Student: The target is the phosphocarrier protein HPr from Mycoplasmataceae: MKKINVTIIDPVGLHARPASVVVQAANEFESDITIKNGSHEGNLKSIMNVMAMQISEGTNIDIIANGSDEEKAIEKLNEVLKTNKLI

The starting nanobody, numbered sequentially, is: QVQLVESGGGSVQAGGSLRLSCAASGTTFNIKAVGWFRQAPGKEREGVAALLRADGSTYYADSVKGRFTVSLDNAKNTVYLQMNSLKPEDTALYYCAAERHSYDRLGRLIITIYWGQGTQVTVSA

Folding the sequences together gives this model.
């Protein structure tokens, strides 16, 4: 199991367009990938789930990968988040 | 492709209940998740609830948690939203949404969101 903790800095939050890029990246990996916002937990492989969570600017989230490729999944997701200025 | 038809909206007094239905038809085998969204006049559309087909896990917005329940009847391809203890703030046009995953010829993931036409819910003080 591998985890990163990050804070969303995009003024609109994790909105549909950048969320799509993150969800697509998550789907490249076999690992289960969870996004947590406090007590709320969702599947990062579903854009419906991410959109429903309404993650706003300044929100601290955990991204947790669990599986055979968990390290590569976390590395890729961290890269995608930074590249898209979400963190 | 996928067609979504909501029903069950209407007018109710505060404290009342409504049950929304969303019937899905067409090519539904690749639907990965379903959800409910709402839009009040002059506001952006917001998420209400979501359900993942794979494991049945659910998500709820804080404003509705404990009052609303999303469920799925796979045999009928129908999504429900049970809304209890309704408040005037719940007044909105409610949309059903479905998330379909497909892959193009290069193996790249294509995510498609299908939306229903919406059903109006009005809660009087």
């Amino acid at each position: 199991m591998k985890k990163i903790n990050v804070t969303i800095i995009d003024p609109v939050g994790l909105h549909a367009r950048p969320a799509s890029v993150v969800v697509q990246a998550a789907n490249e990996f076999e690992s289960d990938i969870t996004i947590k916002n406090g007590s709320h937990e969702g599947n990062l492989k579903s854009i419906m789930n991410v959109m429903a969570m309404q993650i706003s600017e300044g929100t601290n989230i955990d991204i947790i990968a669990n599986g055979s490729d968990e390290e590569k999944a976390i590395e890729k997701l961290n890269e995608v988040l930074k590249t898209n200025k979400l963190i | 492709q996928v067609q979504l038809v909501e029903s069950g909206g209407g007018s109710v007094q505060a404290g009342g209940s409504l049950r929304l239905s969303c019937a899905a038809s067409g090519t539904t085998f690749n639907i990965k998740a379903v959800g409910w969204f709402r839009q009040a006049p002059g506001k952006e559309r917001e998420g209400v609830a979501a359900l993942l087909r794979a494991d049945g896990s659910t998500y709820y917005a804080d404003s509705v948690k404990g009052r609303f329940t999303v469920s799925l009847d796979n045999a009928k391809n129908t999504v429900y939203l049970q809304m209890n203890s309704l408040k005037p703030e719940d007044t909105a046009l409610y949309y059903c949404a479905a998330e379909r995953h497909s892959y193009d010829r290069l193996g790249r993931l294509i995510i498609t969101i299908y939306w229903g036409q919406g059903t109006q819910v009005t809660v009087s003080a």

Tutor: All structures and binding effects here are computed rather than measured, and may be mistaken.

Student: Is the H101L+I111L version a better binder than our starting template?

Tutor: In CDR3, His101 grazes target Asn27 and Lys45, while Ile111 rests against target Val23. The variant is predicted to bind far more poorly. No reliable pose emerges, and neither substitution can be blamed alone.

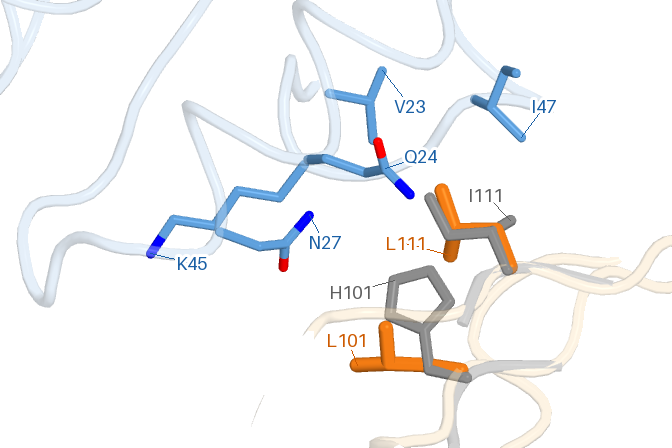
H101L+I111L on the earlier pose, with old side chains gray, new ones orange, and target residues, including Val23, Asn27 and Lys45, blue. Here and below, any dashes link polar atoms that lie close in one sampled model; only those that persist from model to model count as bonds in the text.

Student: Binder Ala33 and Ala97 both touch target Met48. What would you expect from A33S+A97L?

Tutor: Expect weaker binding, likely. Both new residues still meet that methionine, but the binder sits differently. Added bulk or polarity may disturb its niche.

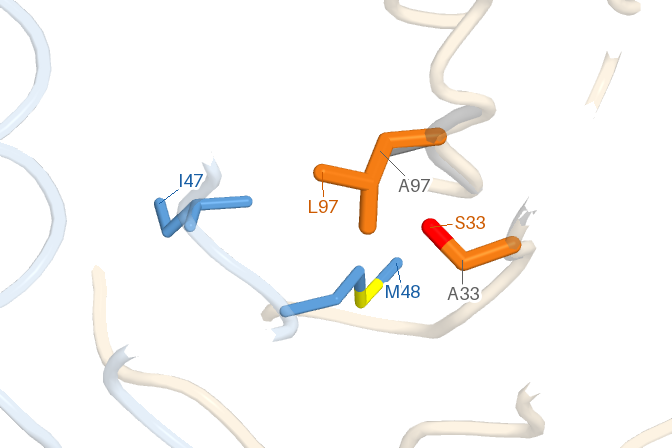
A33S+A97L near target Ile47 and Met48, with the old binder laid onto the new pose.

Student: Does E99D make a better or a worse binder?

Tutor: Glu99 in CDR3 hydrogen-bonds to target Ser46 and the backbone of Ile47 and Met48, touching all three. The prediction is a much worse binder, with no dependable pose. Aspartate keeps the charge but is one carbon shorter, probably too short for those bonds.

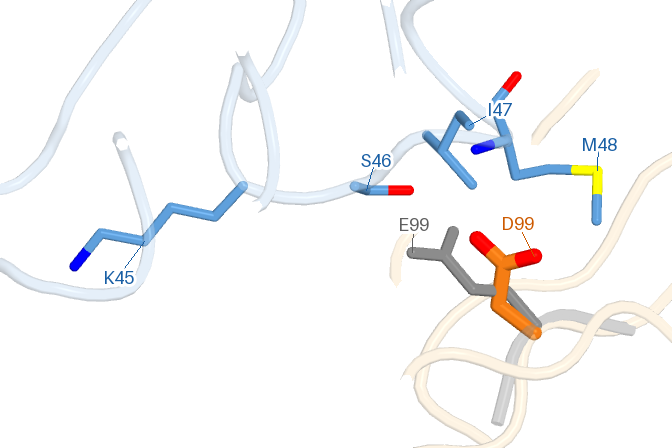
E99D on the earlier pose, beside target Ser46, Ile47 and Met48.

Student: Is the binder worse after N30S+R100Q?

Tutor: Neither Asn30 in CDR1 nor Arg100 in CDR3 touches the target consistently. The variant is predicted to bind better, and becomes the template. The new residues make no lasting contact either, and binder Ile113 loses target Met48, so the contacts don't explain the gain.

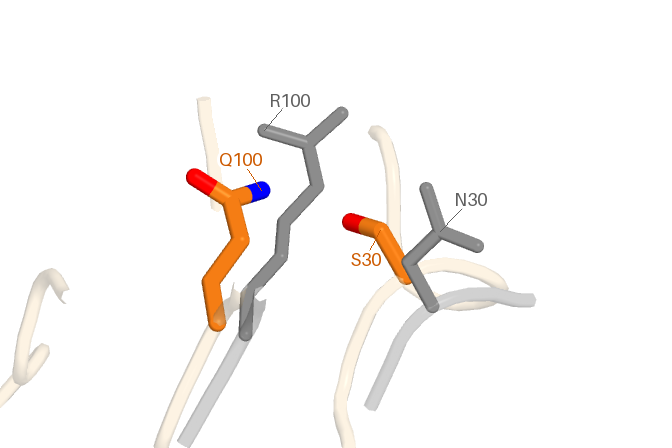
N30S+R100Q, with no target residue close enough to draw.

Student: Is the Y59R+L109N version better than this template?

Tutor: Tyr59 in CDR2 lies against target His40, Ala52 and Met53. Leu109 in CDR3 touches target Gln24 and Asn27, its backbone hydrogen-bonding to the former. Predicted binding is far poorer. Arg59 instead bonds to target Asn49 and the Glu41 backbone, while Asn109 only brushes its old partners. Lost nonpolar packing at either position may be responsible.

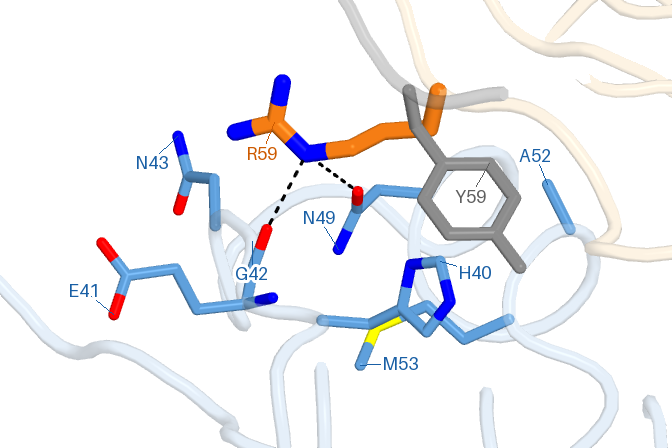
Y59R among target His40, Glu41, Asn49, Ala52 and Met53.

Student: What would you expect from E99Y, replacing the glutamate that bonds to target Ser46, Ile47 and Met48?

Tutor: Expect much weaker binding. There is no trustworthy pose, but a bulky neutral ring presumably cannot reproduce the carboxylate's hydrogen bonds.

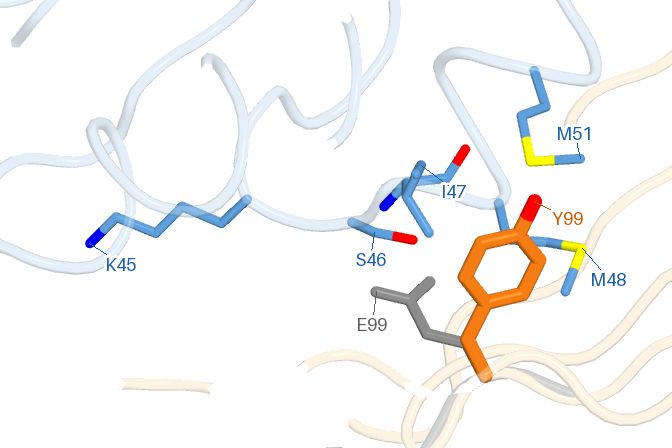
E99Y on the earlier pose, near target Ser46, Ile47, Met48 and Met51.

Student: Does Y59K, replacing the ring against target His40, Ala52 and Met53, make a better or a worse binder?

Tutor: A far worse one, as modelled. Lys59 bonds to the target's Glu41 backbone and touches its Asn49, while binder Phe37, Ile111 and Trp115 lose nonpolar contacts. Like arginine, lysine seems ill suited to the tyrosine's largely hydrophobic patch.

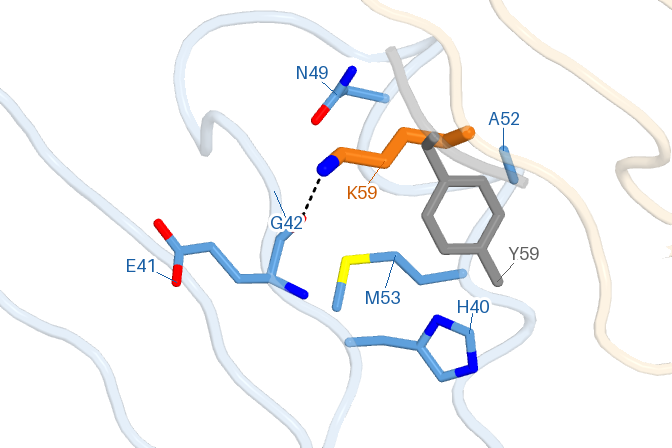
Y59K among target His40, Glu41, Asn49, Ala52 and Met53.

Student: Is the binder worse after A50L+L109T?

Tutor: Ala50 in CDR2 just reaches target Met48 and Ala52; binder Leu109 meets target Gln24 and Asn27. Yes, predicted binding is far worse, without a convincing pose. Leucine might crowd the interface, or threonine might pack less well; this trial cannot separate them.

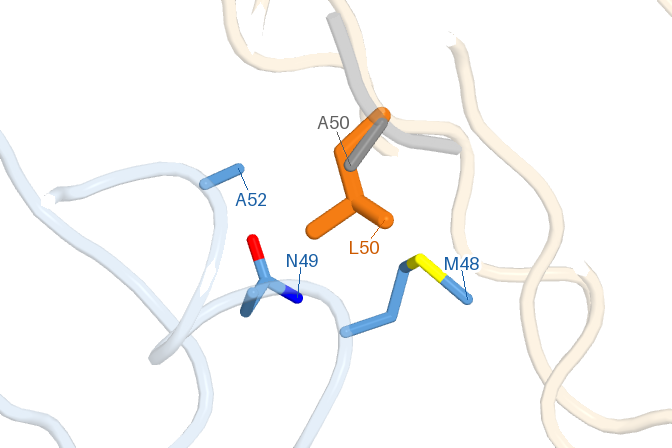
A50L on the earlier pose, facing target Met48, Asn49 and Ala52.

Student: With N30S+R100Q in place, binder Glu99 still bonds to target Ser46, Ile47 and Met48. Is the E99D version better than this template?

Tutor: No, it is again predicted to be far poorer, with no settled pose. Glutamate's reach appears to matter in both backgrounds.

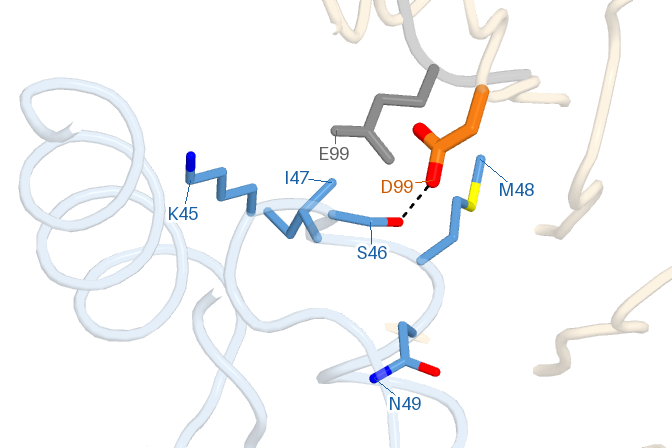
E99D beside target Ser46, Ile47 and Met48.

Student: What would you expect from Y59L, at the position facing target His40, Ala52 and Met53?

Tutor: Expect weaker binding, likely. Leu59 keeps target Ala52 and Met53 but loses His40, although the backbone of binder Tyr60 gains a bond to that histidine. Leucine's hydrophobicity seems to replace only part of what the ring provides.

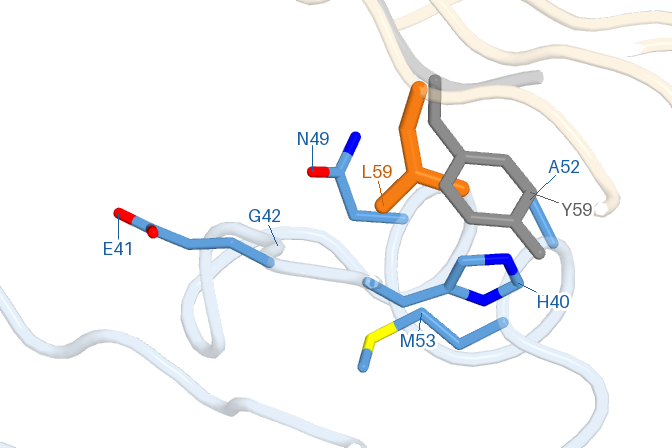
Y59L near target His40, Ala52 and Met53.

Student: Does L52I+Y59I make a better or a worse binder?

Tutor: Leu52 in CDR2 leans on target Asn43, and binder Tyr59 covers target His40, Ala52 and Met53. A worse binder is predicted. Both isoleucines pick up target Asn49, but Ile59 retains only Met53 of the tyrosine's partners, and binder Ile111 loses packing. The missing ring is a plausible cause, though not isolated here.

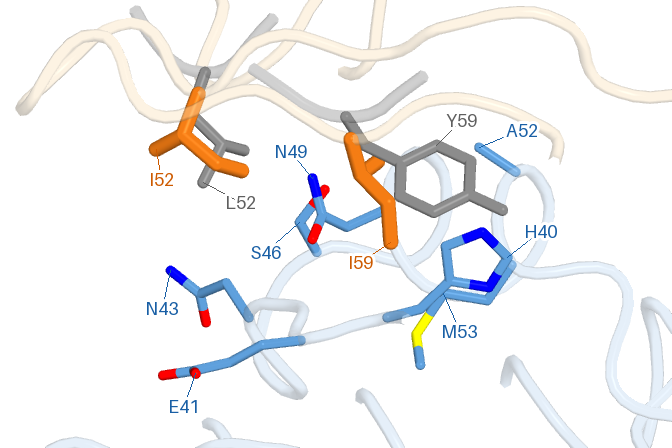
L52I+Y59I with target His40, Asn43, Asn49 and Met53.

Student: Is the binder worse after Y59V+I111Y?

Tutor: This replaces the same tyrosine along with Ile111, which in this template touches target Val23, Gln24 and Ile47. Yes, computed binding is far worse. The pose shifts, Val59 misses target His40, and Tyr111 keeps only target Ile47. Either size change could spoil the fit.

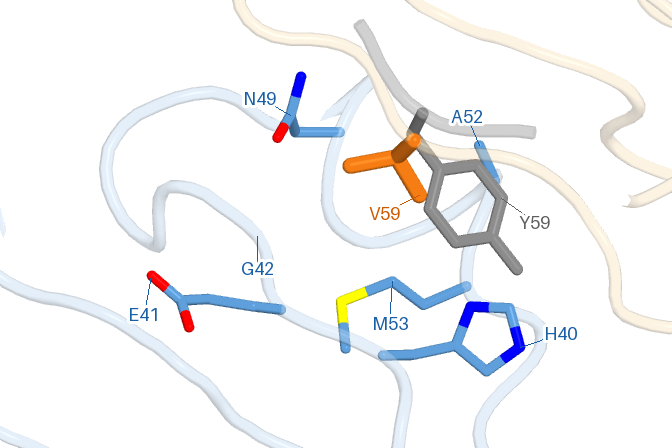
Y59V near target His40, Asn49, Ala52 and Met53.

Student: Gly35 in CDR1 lightly contacts target Met48. Is the G35P version a better binder?

Tutor: No, it is predicted to be far poorer, and its placement is uncertain. Proline may distort the binder's backbone or take space the methionine needs.

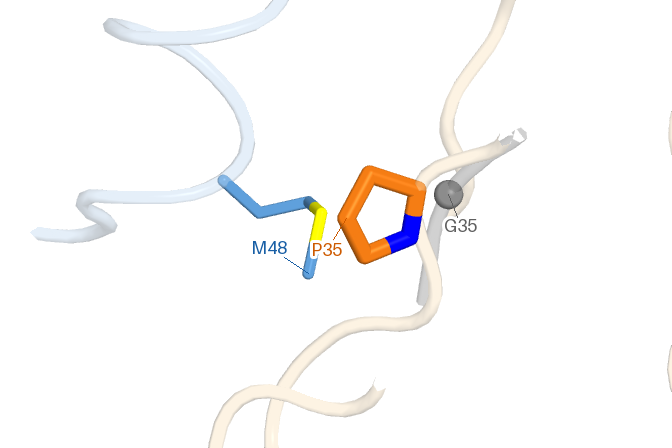
G35P on the earlier pose, next to target Met48.

Student: What would you expect from I111W, where isoleucine meets target Val23, Gln24 and Ile47?

Tutor: Expect much weaker binding. In a shifted pose, Trp111 lies against target Asn43, Lys45 and Ser46, its backbone bonding to target Asn27. Binder Phe37 loses target Met48 and Ala52. The large ring probably cannot fit the original site.

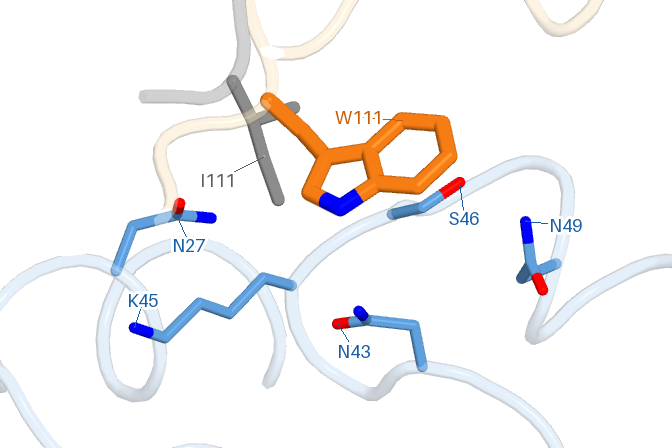
I111W near target Asn27, Asn43, Lys45 and Ser46, with the old binder laid onto the new pose.

Student: Does G35Y+L109H make a better or a worse binder?

Tutor: Binder Gly35 skims target Met48, and binder Leu109 contacts target Gln24 and Asn27. The prediction is a far worse binder, lacking a reliable pose. Crowding at position 35 would fit the proline result, but the histidine may contribute.

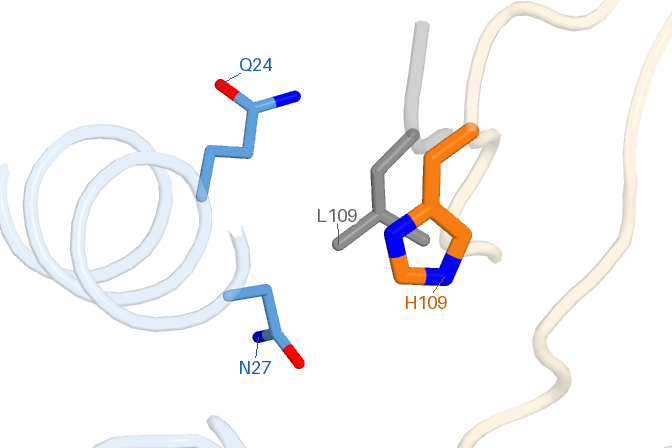
L109H on the earlier pose, beside target Gln24 and Asn27.

Student: Binder Leu52 rests on target Asn43. Is the binder worse after L52D?

Tutor: No, it is predicted to bind better, and the substitution is kept. Asp52 hydrogen-bonds to that asparagine, whose polar amide probably suits a carboxylate better than a hydrocarbon.

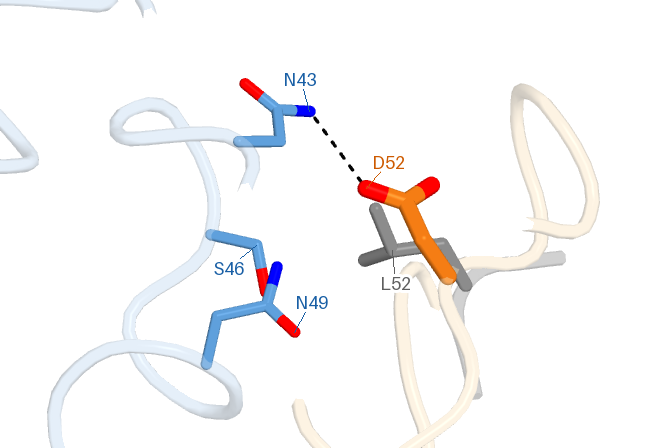
L52D with target Asn43, Ser46 and Asn49.

Student: Which design comes out best overall?

Tutor: The predictions favor N30S+L52D+R100Q, with moderate confidence in its interface: QVQLVESGGGSVQAGGSLRLSCAASGTTFSIKAVGWFRQAPGKEREGVAALDRADGSTYYADSVKGRFTVSLDNAKNTVYLQMNSLKPEDTALYYCAAEQHSYDRLGRLIITIYWGQGTQVTVSA

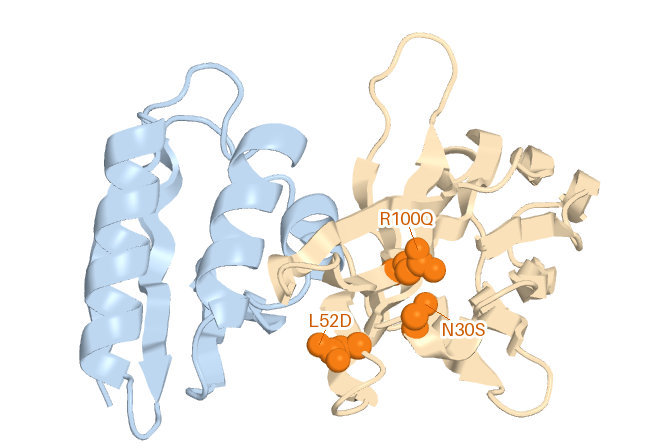
The final complex, with the target pale blue, the binder pale orange and substituted side chains as orange spheres.

Student: What does this target want from a binder?

Tutor: The predictions favor a nonpolar surface around the target's helical Ile47, Met48, Met51 and Ala52, supplied by binder Ala33, Phe37, Ala97, Ile111, Ile113 and Trp115. They also favor well-placed carboxylates: binder Glu99 for target Ser46 and the adjoining backbone, Asp52 for target Asn43, and the unvaried Asp62 for target His40. Binder position 59 does best with tyrosine, spanning target His40, Ala52 and Met53.

On the binder, they argue against shortening Glu99 or making it aromatic, positive or aliphatic residues at 59, large rings at 111, and proline at 35. Keeping Leu109, and avoiding bulk at 35, 50 and 97, also looks preferable, though that evidence comes from paired substitutions.